# A Nanobody Against Phosphoribosyl-AMP Cyclohydrolase

The starting design was a nanobody set against the amino terminus and a nearby helix of bacterial phosphoribosyl-AMP cyclohydrolase, an enzyme of histidine biosynthesis. All structures and binding effects described here were computed, and none was measured.

Target sequence: MIKIDWKKQGGLLPAIAQDVETKEVLMLAYVNKDALRLSFETGYAHYYSRSRDQLWKKGETSGHLQKIVSVFLDCDGDTILYLVNQTGAACHTGERTCFFTRLEDVGESDT

Starting nanobody: QVQLQESGGGLVQAGGSLRLSCTTSGLTSRLNILSWFRQAPGEEREFVGAIDRRSGDTDYADSVKGRFTISRDNAKNTFYLQMNSLKTEDTAVYYCAAAIVNLGYDAEDFRYWGQGTQVTVSS

Structure prediction before any mutation:
């Protein structure tokens, strides 16, 4: 029986949202039990805001909802992956993904 | 509409056996975690064990491991709790419950509940 290790993470797990079609990593946020329960019950991604101490449904106000296709647990049982159909921009800035700021390159650009 | 109904409770002597049934109706394809809980007077509901309806995988509370077995008959929409080597401390109302996913084994992790069946183990 697969089990989520809530005690290891103090009641919160990181949750990654990935676009099911493009495979883009859209964002990372956190879930508690209630957020994850709502995600399964509604079919839409829910998260927990530590700064606001409240649950939130992604895109509830903007309409940029994340319709869940699949949910995965990582090998250690401490990280959630939401595979989603993302409506519109995932980031509150208007960007498709929250990972739009490039740091220093470490790759091979000398050829 | 999801419904769960326990049956098979009763009076049994210590060391004896009893089999409980939980008949389910209206389970969606997502309600795959089926479990048994029990509640003694003055106590909170206690996890007894669970089964994944799809895989048949089971898990048990330490207090009942080796004595209790959960099984399923998907064709009859029924799952069972076989209780062997019963002890007086197994006396409780037994509930069946269902959840979409195994978020944990606390009572609040289960959305749907039966009405309960009394099991009394006499010395």
């Amino acid at each position: 029986m697969i089990k989520i290790d809530w005690k290891k993470q103090g009641g919160l797990l990181p949750a990654i949202a990935q676009d099911v079609e493009t495979k883009e990593v859209l964002m990372l946020a956190y879930v508690n039990k209630d957020a994850l329960r709502l995600s399964f019950e509604t079919g839409y991604a829910h998260y927990y805001s530590r700064s606001r101490d409240q649950l939130w449904k992604k895109g509830e106000t903007s309409g940029h909802l994340q319709k869940i296709v699949s949910v995965f647990l990582d090998c250690d049982g401490d990280t959630i992956l939401y595979l989603v159909n993302q409506t519109g921009a995932a980031c509150h800035t208007g960007e498709r993904t929250c990972f739009f700021t490039r740091l220093e390159d470490v790759g091979e650009s000398d050829t | 509409q999801v419904q769960l109904q326990e049956s098979g409770g009763g009076l049994v002597q210590a060391g004896g056996s009893l089999r409980l049934s939980c008949t389910t109706s209206g389970l969606t394809s997502r309600l795959n975690i089926l479990s048994w809980f029990r509640q003694a007077p003055g106590e909170e509901r206690e996890f007894v064990g669970a089964i994944d309806r799809r895989s048949g995988d089971t898990d048990y509370a330490d207090s009942v491991k080796g004595r209790f077995t959960i099984s399923r008959d998907n064709a009859k929409n029924t799952f069972y709790l076989q209780m062997n080597s019963l002890k007086t401390e197994d006396t409780a109302v037994y509930y069946c419950a269902a959840a979409i996913v195994n978020l944990g084994y606390d009572a609040e992790d289960f959305r749907y509940w039966g009405q309960g069946t009394q099991v009394t183990v006499s010395s």

With residues numbered sequentially along each chain, the binder's CDR2 loop met target Met1 and Lys3, while Arg30 in CDR1 reached the backbone of target Phe40. CDR3 supplied most of the interface, running from the target's amino-terminal loop across helical residues Lys33, Leu36, Arg37, Phe40 and Glu41. Each mutant was made from, and compared with, the best design so far, called the reference.

## The charged face of the helix

Glutamate in place of binder Asp109 was predicted to render the nanobody far less potent at binding. The aspartate had lain against target Lys33 and formed salt bridges with it and Arg37, whereas the mutant had no reliable pose. Since the charge was preserved, the extra methylene probably misplaced the carboxylate.

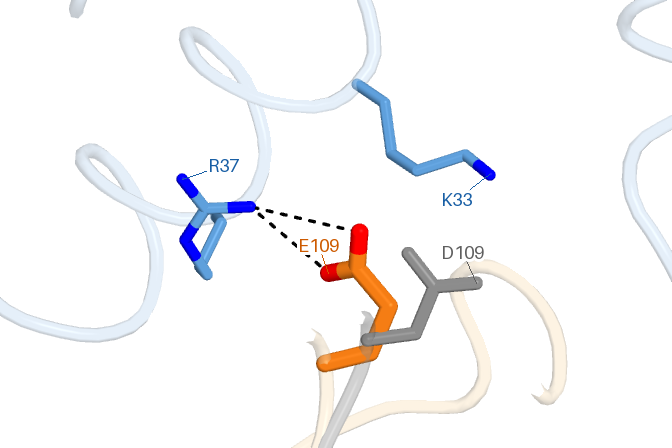
Glutamate in place of binder Asp109 near target Lys33 and Arg37, with the old side chain gray, the new one orange and target residues blue. Dashes in these pictures mark polar contacts in a single prediction; the text counts only contacts that most of the models share.

In the model, lysine in place of Arg30 together with serine in place of Arg111 left the binder better at binding. Lys30 gave up the hydrogen bond to the backbone of target Phe40, while Ser111 formed one with target Glu41, which the arginine had only grazed. A small hydroxyl group may have suited that spot, although neither substitution was tested alone. This mutant became the reference.

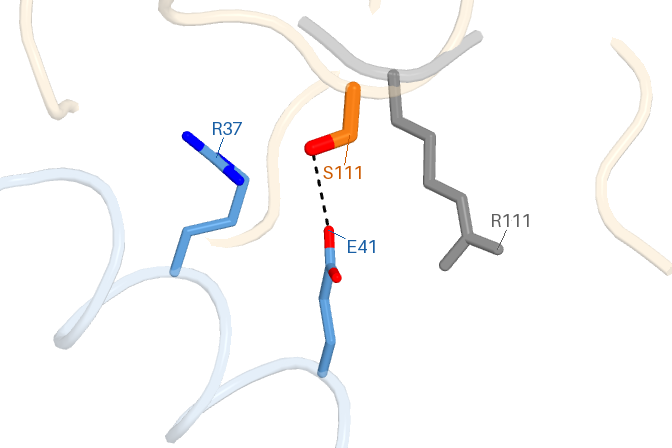
Serine in place of binder Arg111, with target Arg37 and Glu41.

Aspartate in place of binder Ser111 left predicted affinity about the same. It traded the hydrogen bond to target Glu41 for a salt bridge with target Arg37, and binder Ile33 came to rest on target Met1. The new carboxylate also sat near that of Glu41, so repulsion may have cancelled the gains. Serine was retained.

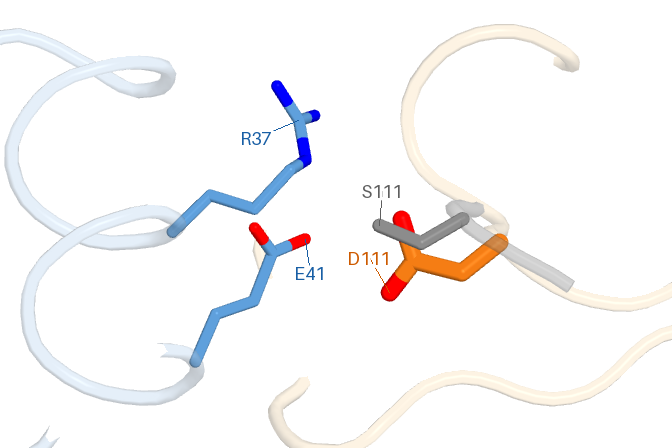
Aspartate in place of binder Ser111, with target Arg37 and Glu41.

## CDR3 between the amino terminus and the helix

With phenylalanine in place of Asn102, the binder was expected to be about equally potent. A hydrogen bond to the backbone of target Ile2 gave way to packing against target Met1 and Lys3. Binder Tyr105 gained a hydrogen bond to Lys3, while binder Leu103 lost its backbone bond to target Lys33. The exchange seemed even, and asparagine stayed.

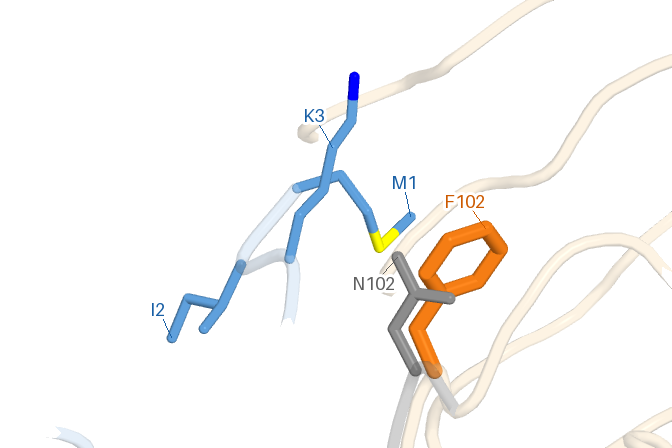
Phenylalanine in place of binder Asn102, with target Met1, Ile2 and Lys3.

Asparagine in place of Val101 appeared, in the model, to leave the binder far worse at binding. Valine had rested against target Phe40, and without it no dependable pose emerged. A polar amide, costly to strip of water, was presumably a poor partner for the aromatic ring.

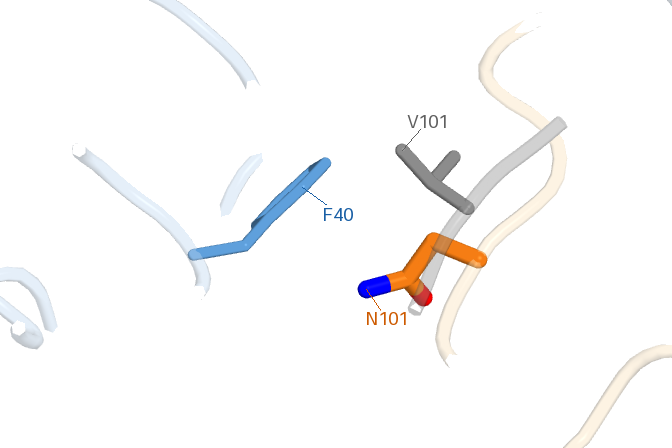
Asparagine in place of binder Val101, with target Phe40.

## Around the target's lysines

Asparagine in place of binder Asp59, with glycine in place of Tyr105, severely compromised predicted affinity. Asp59 had formed a salt bridge with target Lys3, and Tyr105 had brushed target Met1 and Lys3. The mutant could not be placed with confidence. Either the lost charge or a more flexible CDR3 could have been responsible.

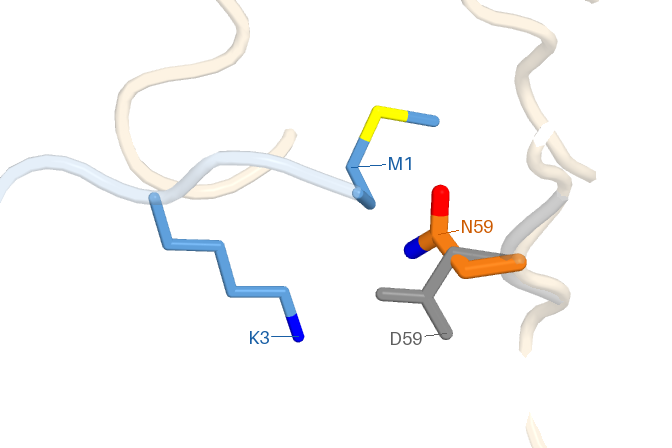
Asparagine in place of binder Asp59, with target Met1 and Lys3, the mutant laid onto the earlier design's pose.

Tyrosine in place of Asp109, with isoleucine in place of Tyr112, was predicted to make the binder much less potent. In the reference, Asp109 paired with target Lys33, while Tyr112 scarcely reached target Glu41. No credible pose remained. Loss of the salt bridge was a likely cause, though Ile112 may have contributed.

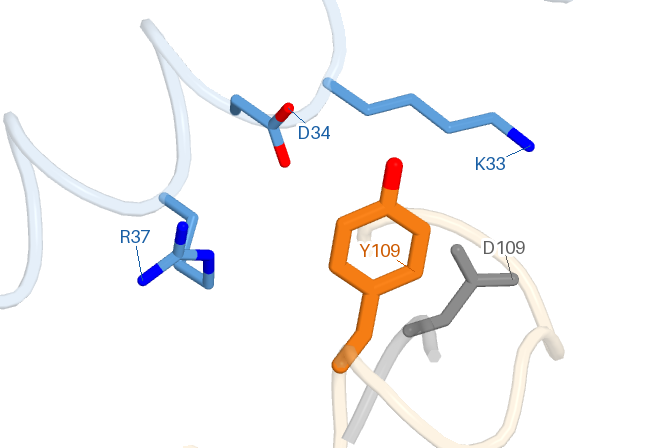
Tyrosine in place of binder Asp109, with target Lys33, Asp34 and Arg37.

In the model, asparagine in place of Leu103 and glycine in place of Asp109 left the binder far worse at binding. Leu103 had nestled against target Leu36 and Arg37, its backbone hydrogen-bonded to target Trp6 and Lys33. The substitutions removed both a hydrophobic side chain and the charged partner of Lys33, and the pose became uncertain. Their effects could not be separated.

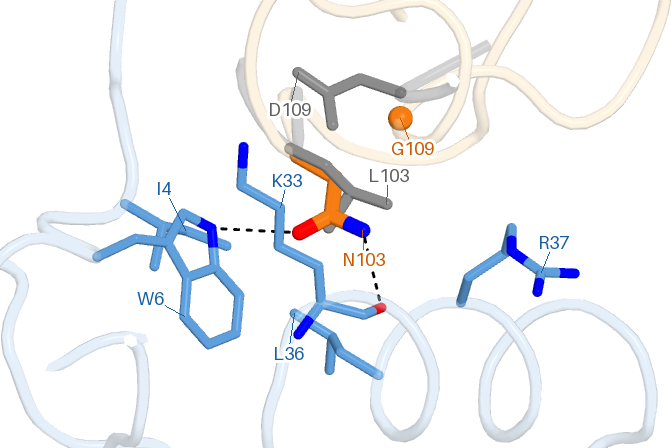
Asparagine and glycine in place of binder Leu103 and Asp109, with target Ile4, Trp6, Lys33, Leu36 and Arg37.

## The end of the helix and the flanking contacts

Tyrosine in place of binder Ile100 boosted predicted affinity. Like isoleucine, it lay against target Phe40 and Glu41, perhaps with a better fit. Elsewhere, binder Asn102 gained packing against target Met1, Ser111 against target Glu41, and Asp106 formed a salt bridge with target Lys33. This mutant became the reference.

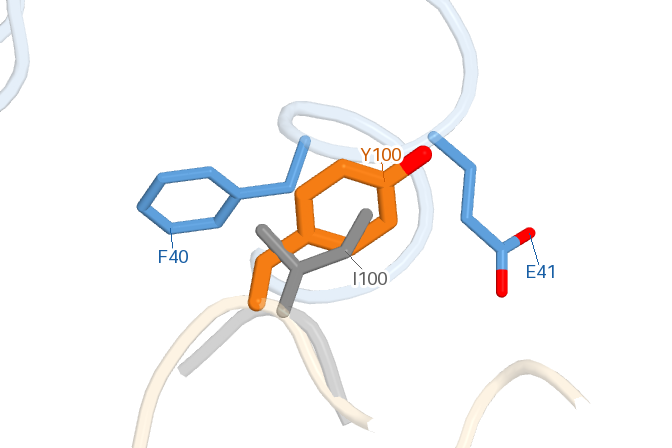
Tyrosine in place of binder Ile100, with target Phe40 and Glu41.

Serine in place of Asp57, with alanine in place of Thr58, was expected to leave the binder about as potent as before. Serine kept the hydrogen bond to the backbone of target Met1, suggesting that this bond needed no charge. Position 58 still only skimmed Met1. The pair was not carried forward.

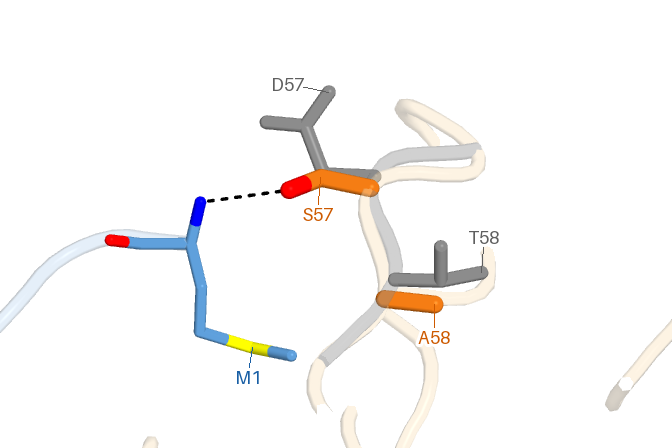
Serine and alanine in place of binder Asp57 and Thr58, with target Met1.

Leucine in place of Ile51, with threonine in place of Ser111, left the modelled binder worse at binding. Position 51 remained at the fringe of target Met1, and threonine preserved serine's hydrogen bond and packing with target Glu41. The contacts did not explain the decline.

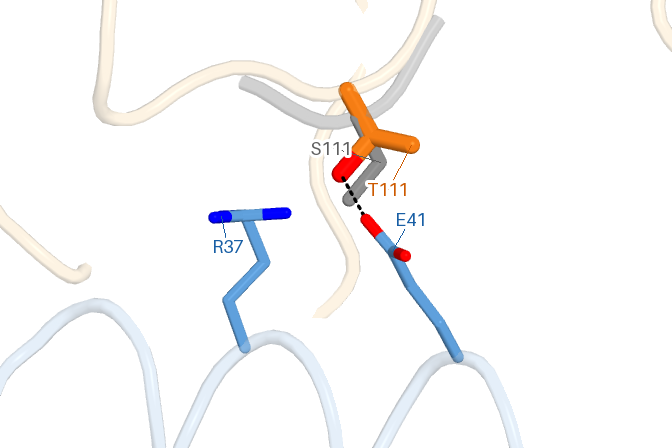
Threonine in place of binder Ser111, with target Arg37 and Glu41.

Leucine in place of binder Tyr100 raised predicted affinity. It too rested on target Phe40 and Glu41. Binder Tyr105 gained packing against target Lys3, but the additional contacts that had arrived with Tyr100 disappeared. Contacts alone therefore did not account for the gain. Leucine and tyrosine both branch farther from the backbone than isoleucine, which may have suited this site. The leucine mutant became the reference.

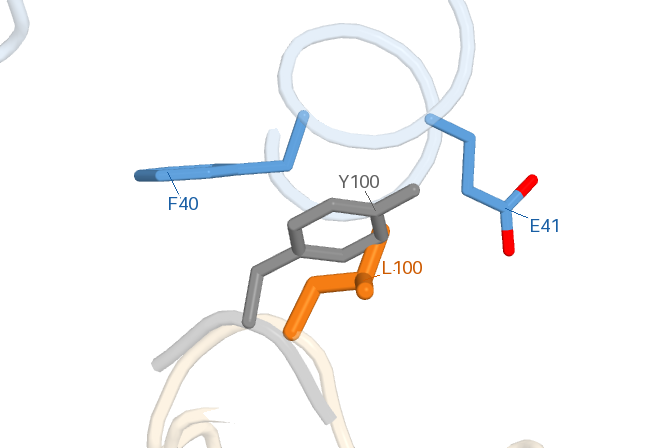
Leucine in place of binder Tyr100, with target Phe40 and Glu41.

## The CDR3 tip and CDR2

Asparagine in place of Gly104 was predicted to render the binder far less potent. Glycine had made no consistent contact with the target, yet the mutant lacked a trustworthy pose. The loop may have needed a backbone conformation, or a clearance, that glycine allowed.

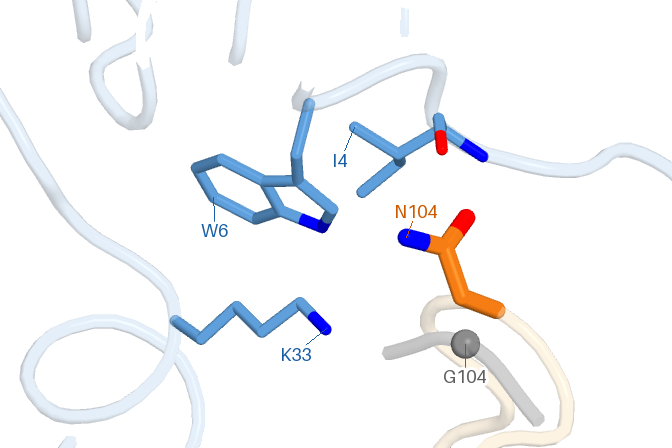
Asparagine in place of binder Gly104, with target Ile4, Trp6 and Lys33.

In the model, tryptophan in place of Asp59 left the binder much worse at binding, with no well-defined pose. The bulky, neutral indole could not replace the salt bridge to target Lys3. Together with the earlier Asn59 mutant, this suggested that the negative charge mattered.

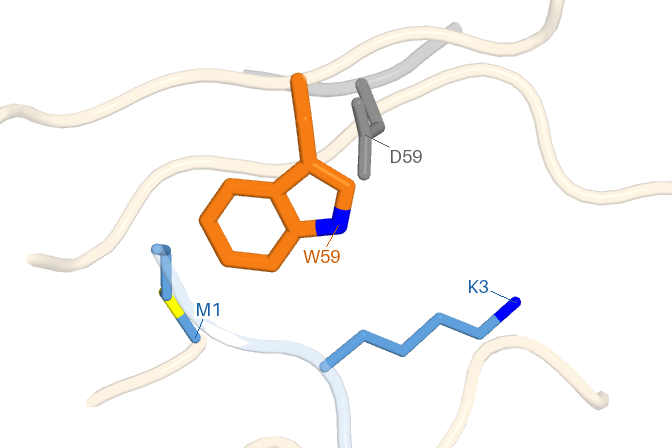
Tryptophan in place of binder Asp59, with target Met1 and Lys3.

Phenylalanine in place of binder Leu103 sharply reduced predicted affinity. The backbone hydrogen bonds to target Trp6 and Lys33 survived, as did packing against target Leu36 and Arg37. The ring reached target Phe40 but no longer lay against Lys33, and binder Tyr105 lost its packing with target Lys3. The site apparently selected for shape as well as hydrophobicity.

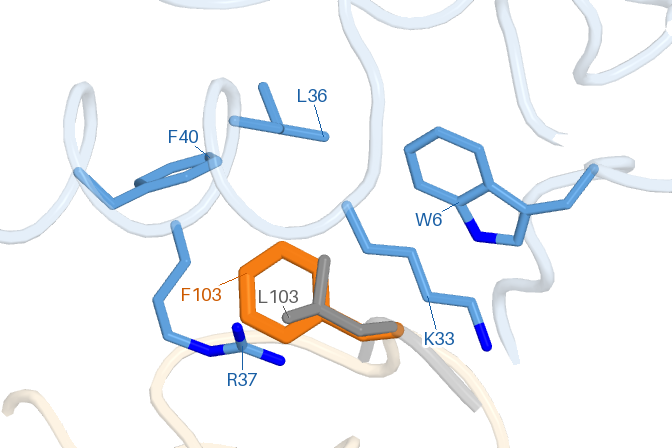
Phenylalanine in place of binder Leu103, with target Trp6, Lys33, Leu36, Arg37 and Phe40.

Tyrosine in place of Thr58 was expected to make the binder far less potent. Both residues made only glancing contact with target Met1, so the interface offered no explanation. The large ring may have disturbed the nanobody itself.

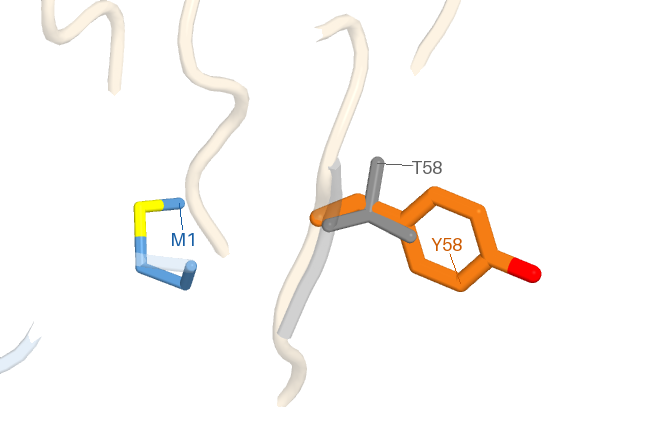
Tyrosine in place of binder Thr58, with target Met1.

Phenylalanine in place of Asn102, with glutamate in place of Asp106, left the modelled binder worse at binding. Phe102 exchanged the hydrogen bond to target Ile2 for packing against target Met1, and Glu106 lost a slight contact with target Lys33. Binder Asp57 no longer lay against Met1, Leu103 lost its backbone bond to Lys33, and Tyr105 switched from packing to hydrogen bonding with target Lys3. Phe102 alone had been neutral, which cast suspicion on Glu106, but the reference had since changed.

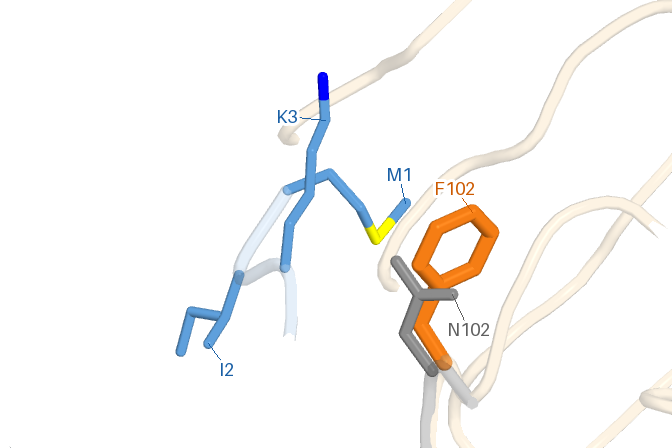
Phenylalanine in place of binder Asn102, with target Met1, Ile2 and Lys3.

## The interface as a whole

The best design carried lysine in place of Arg30, leucine in place of Ile100 and serine in place of Arg111. It was predicted to bind far better than the starting nanobody, with a confidently modelled interface.

Final nanobody: QVQLQESGGGLVQAGGSLRLSCTTSGLTSKLNILSWFRQAPGEEREFVGAIDRRSGDTDYADSVKGRFTISRDNAKNTFYLQMNSLKTEDTAVYYCAAALVNLGYDAEDFSYWGQGTQVTVSS

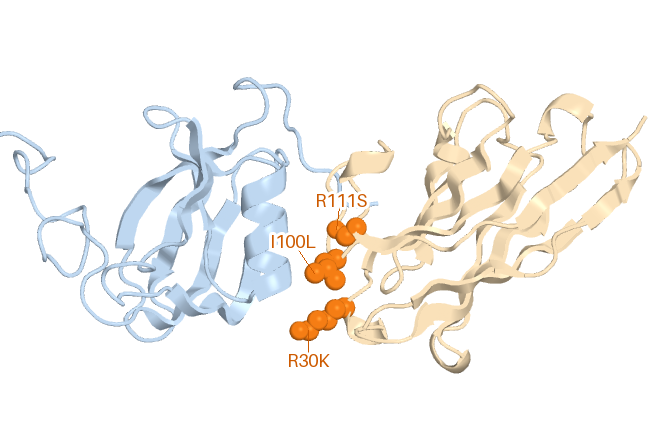
The final complex, with the target pale blue, the binder pale orange and side chains that differ from the start as orange spheres.

The predictions favored a hydrophobic center flanked by acidic residues. On the binder, this meant leucine at 100 and valine at 101 against target Phe40, and leucine at 103 against target Lys33, Leu36 and Arg37, with glycine beside it at 104. Aspartates at 59 and 109 supplied the partners for target Lys3 and Lys33. A small polar residue, serine or aspartate, suited position 111, and there was some latitude at 57 and 102.

The predictions disfavored removing either flanking charge, lengthening Asp109, placing a polar amide at 101 or 104, or introducing an aromatic ring at 58 or 103. Throughout, they favored side chains that fitted in both chemistry and shape, since even conservative substitutions could be costly.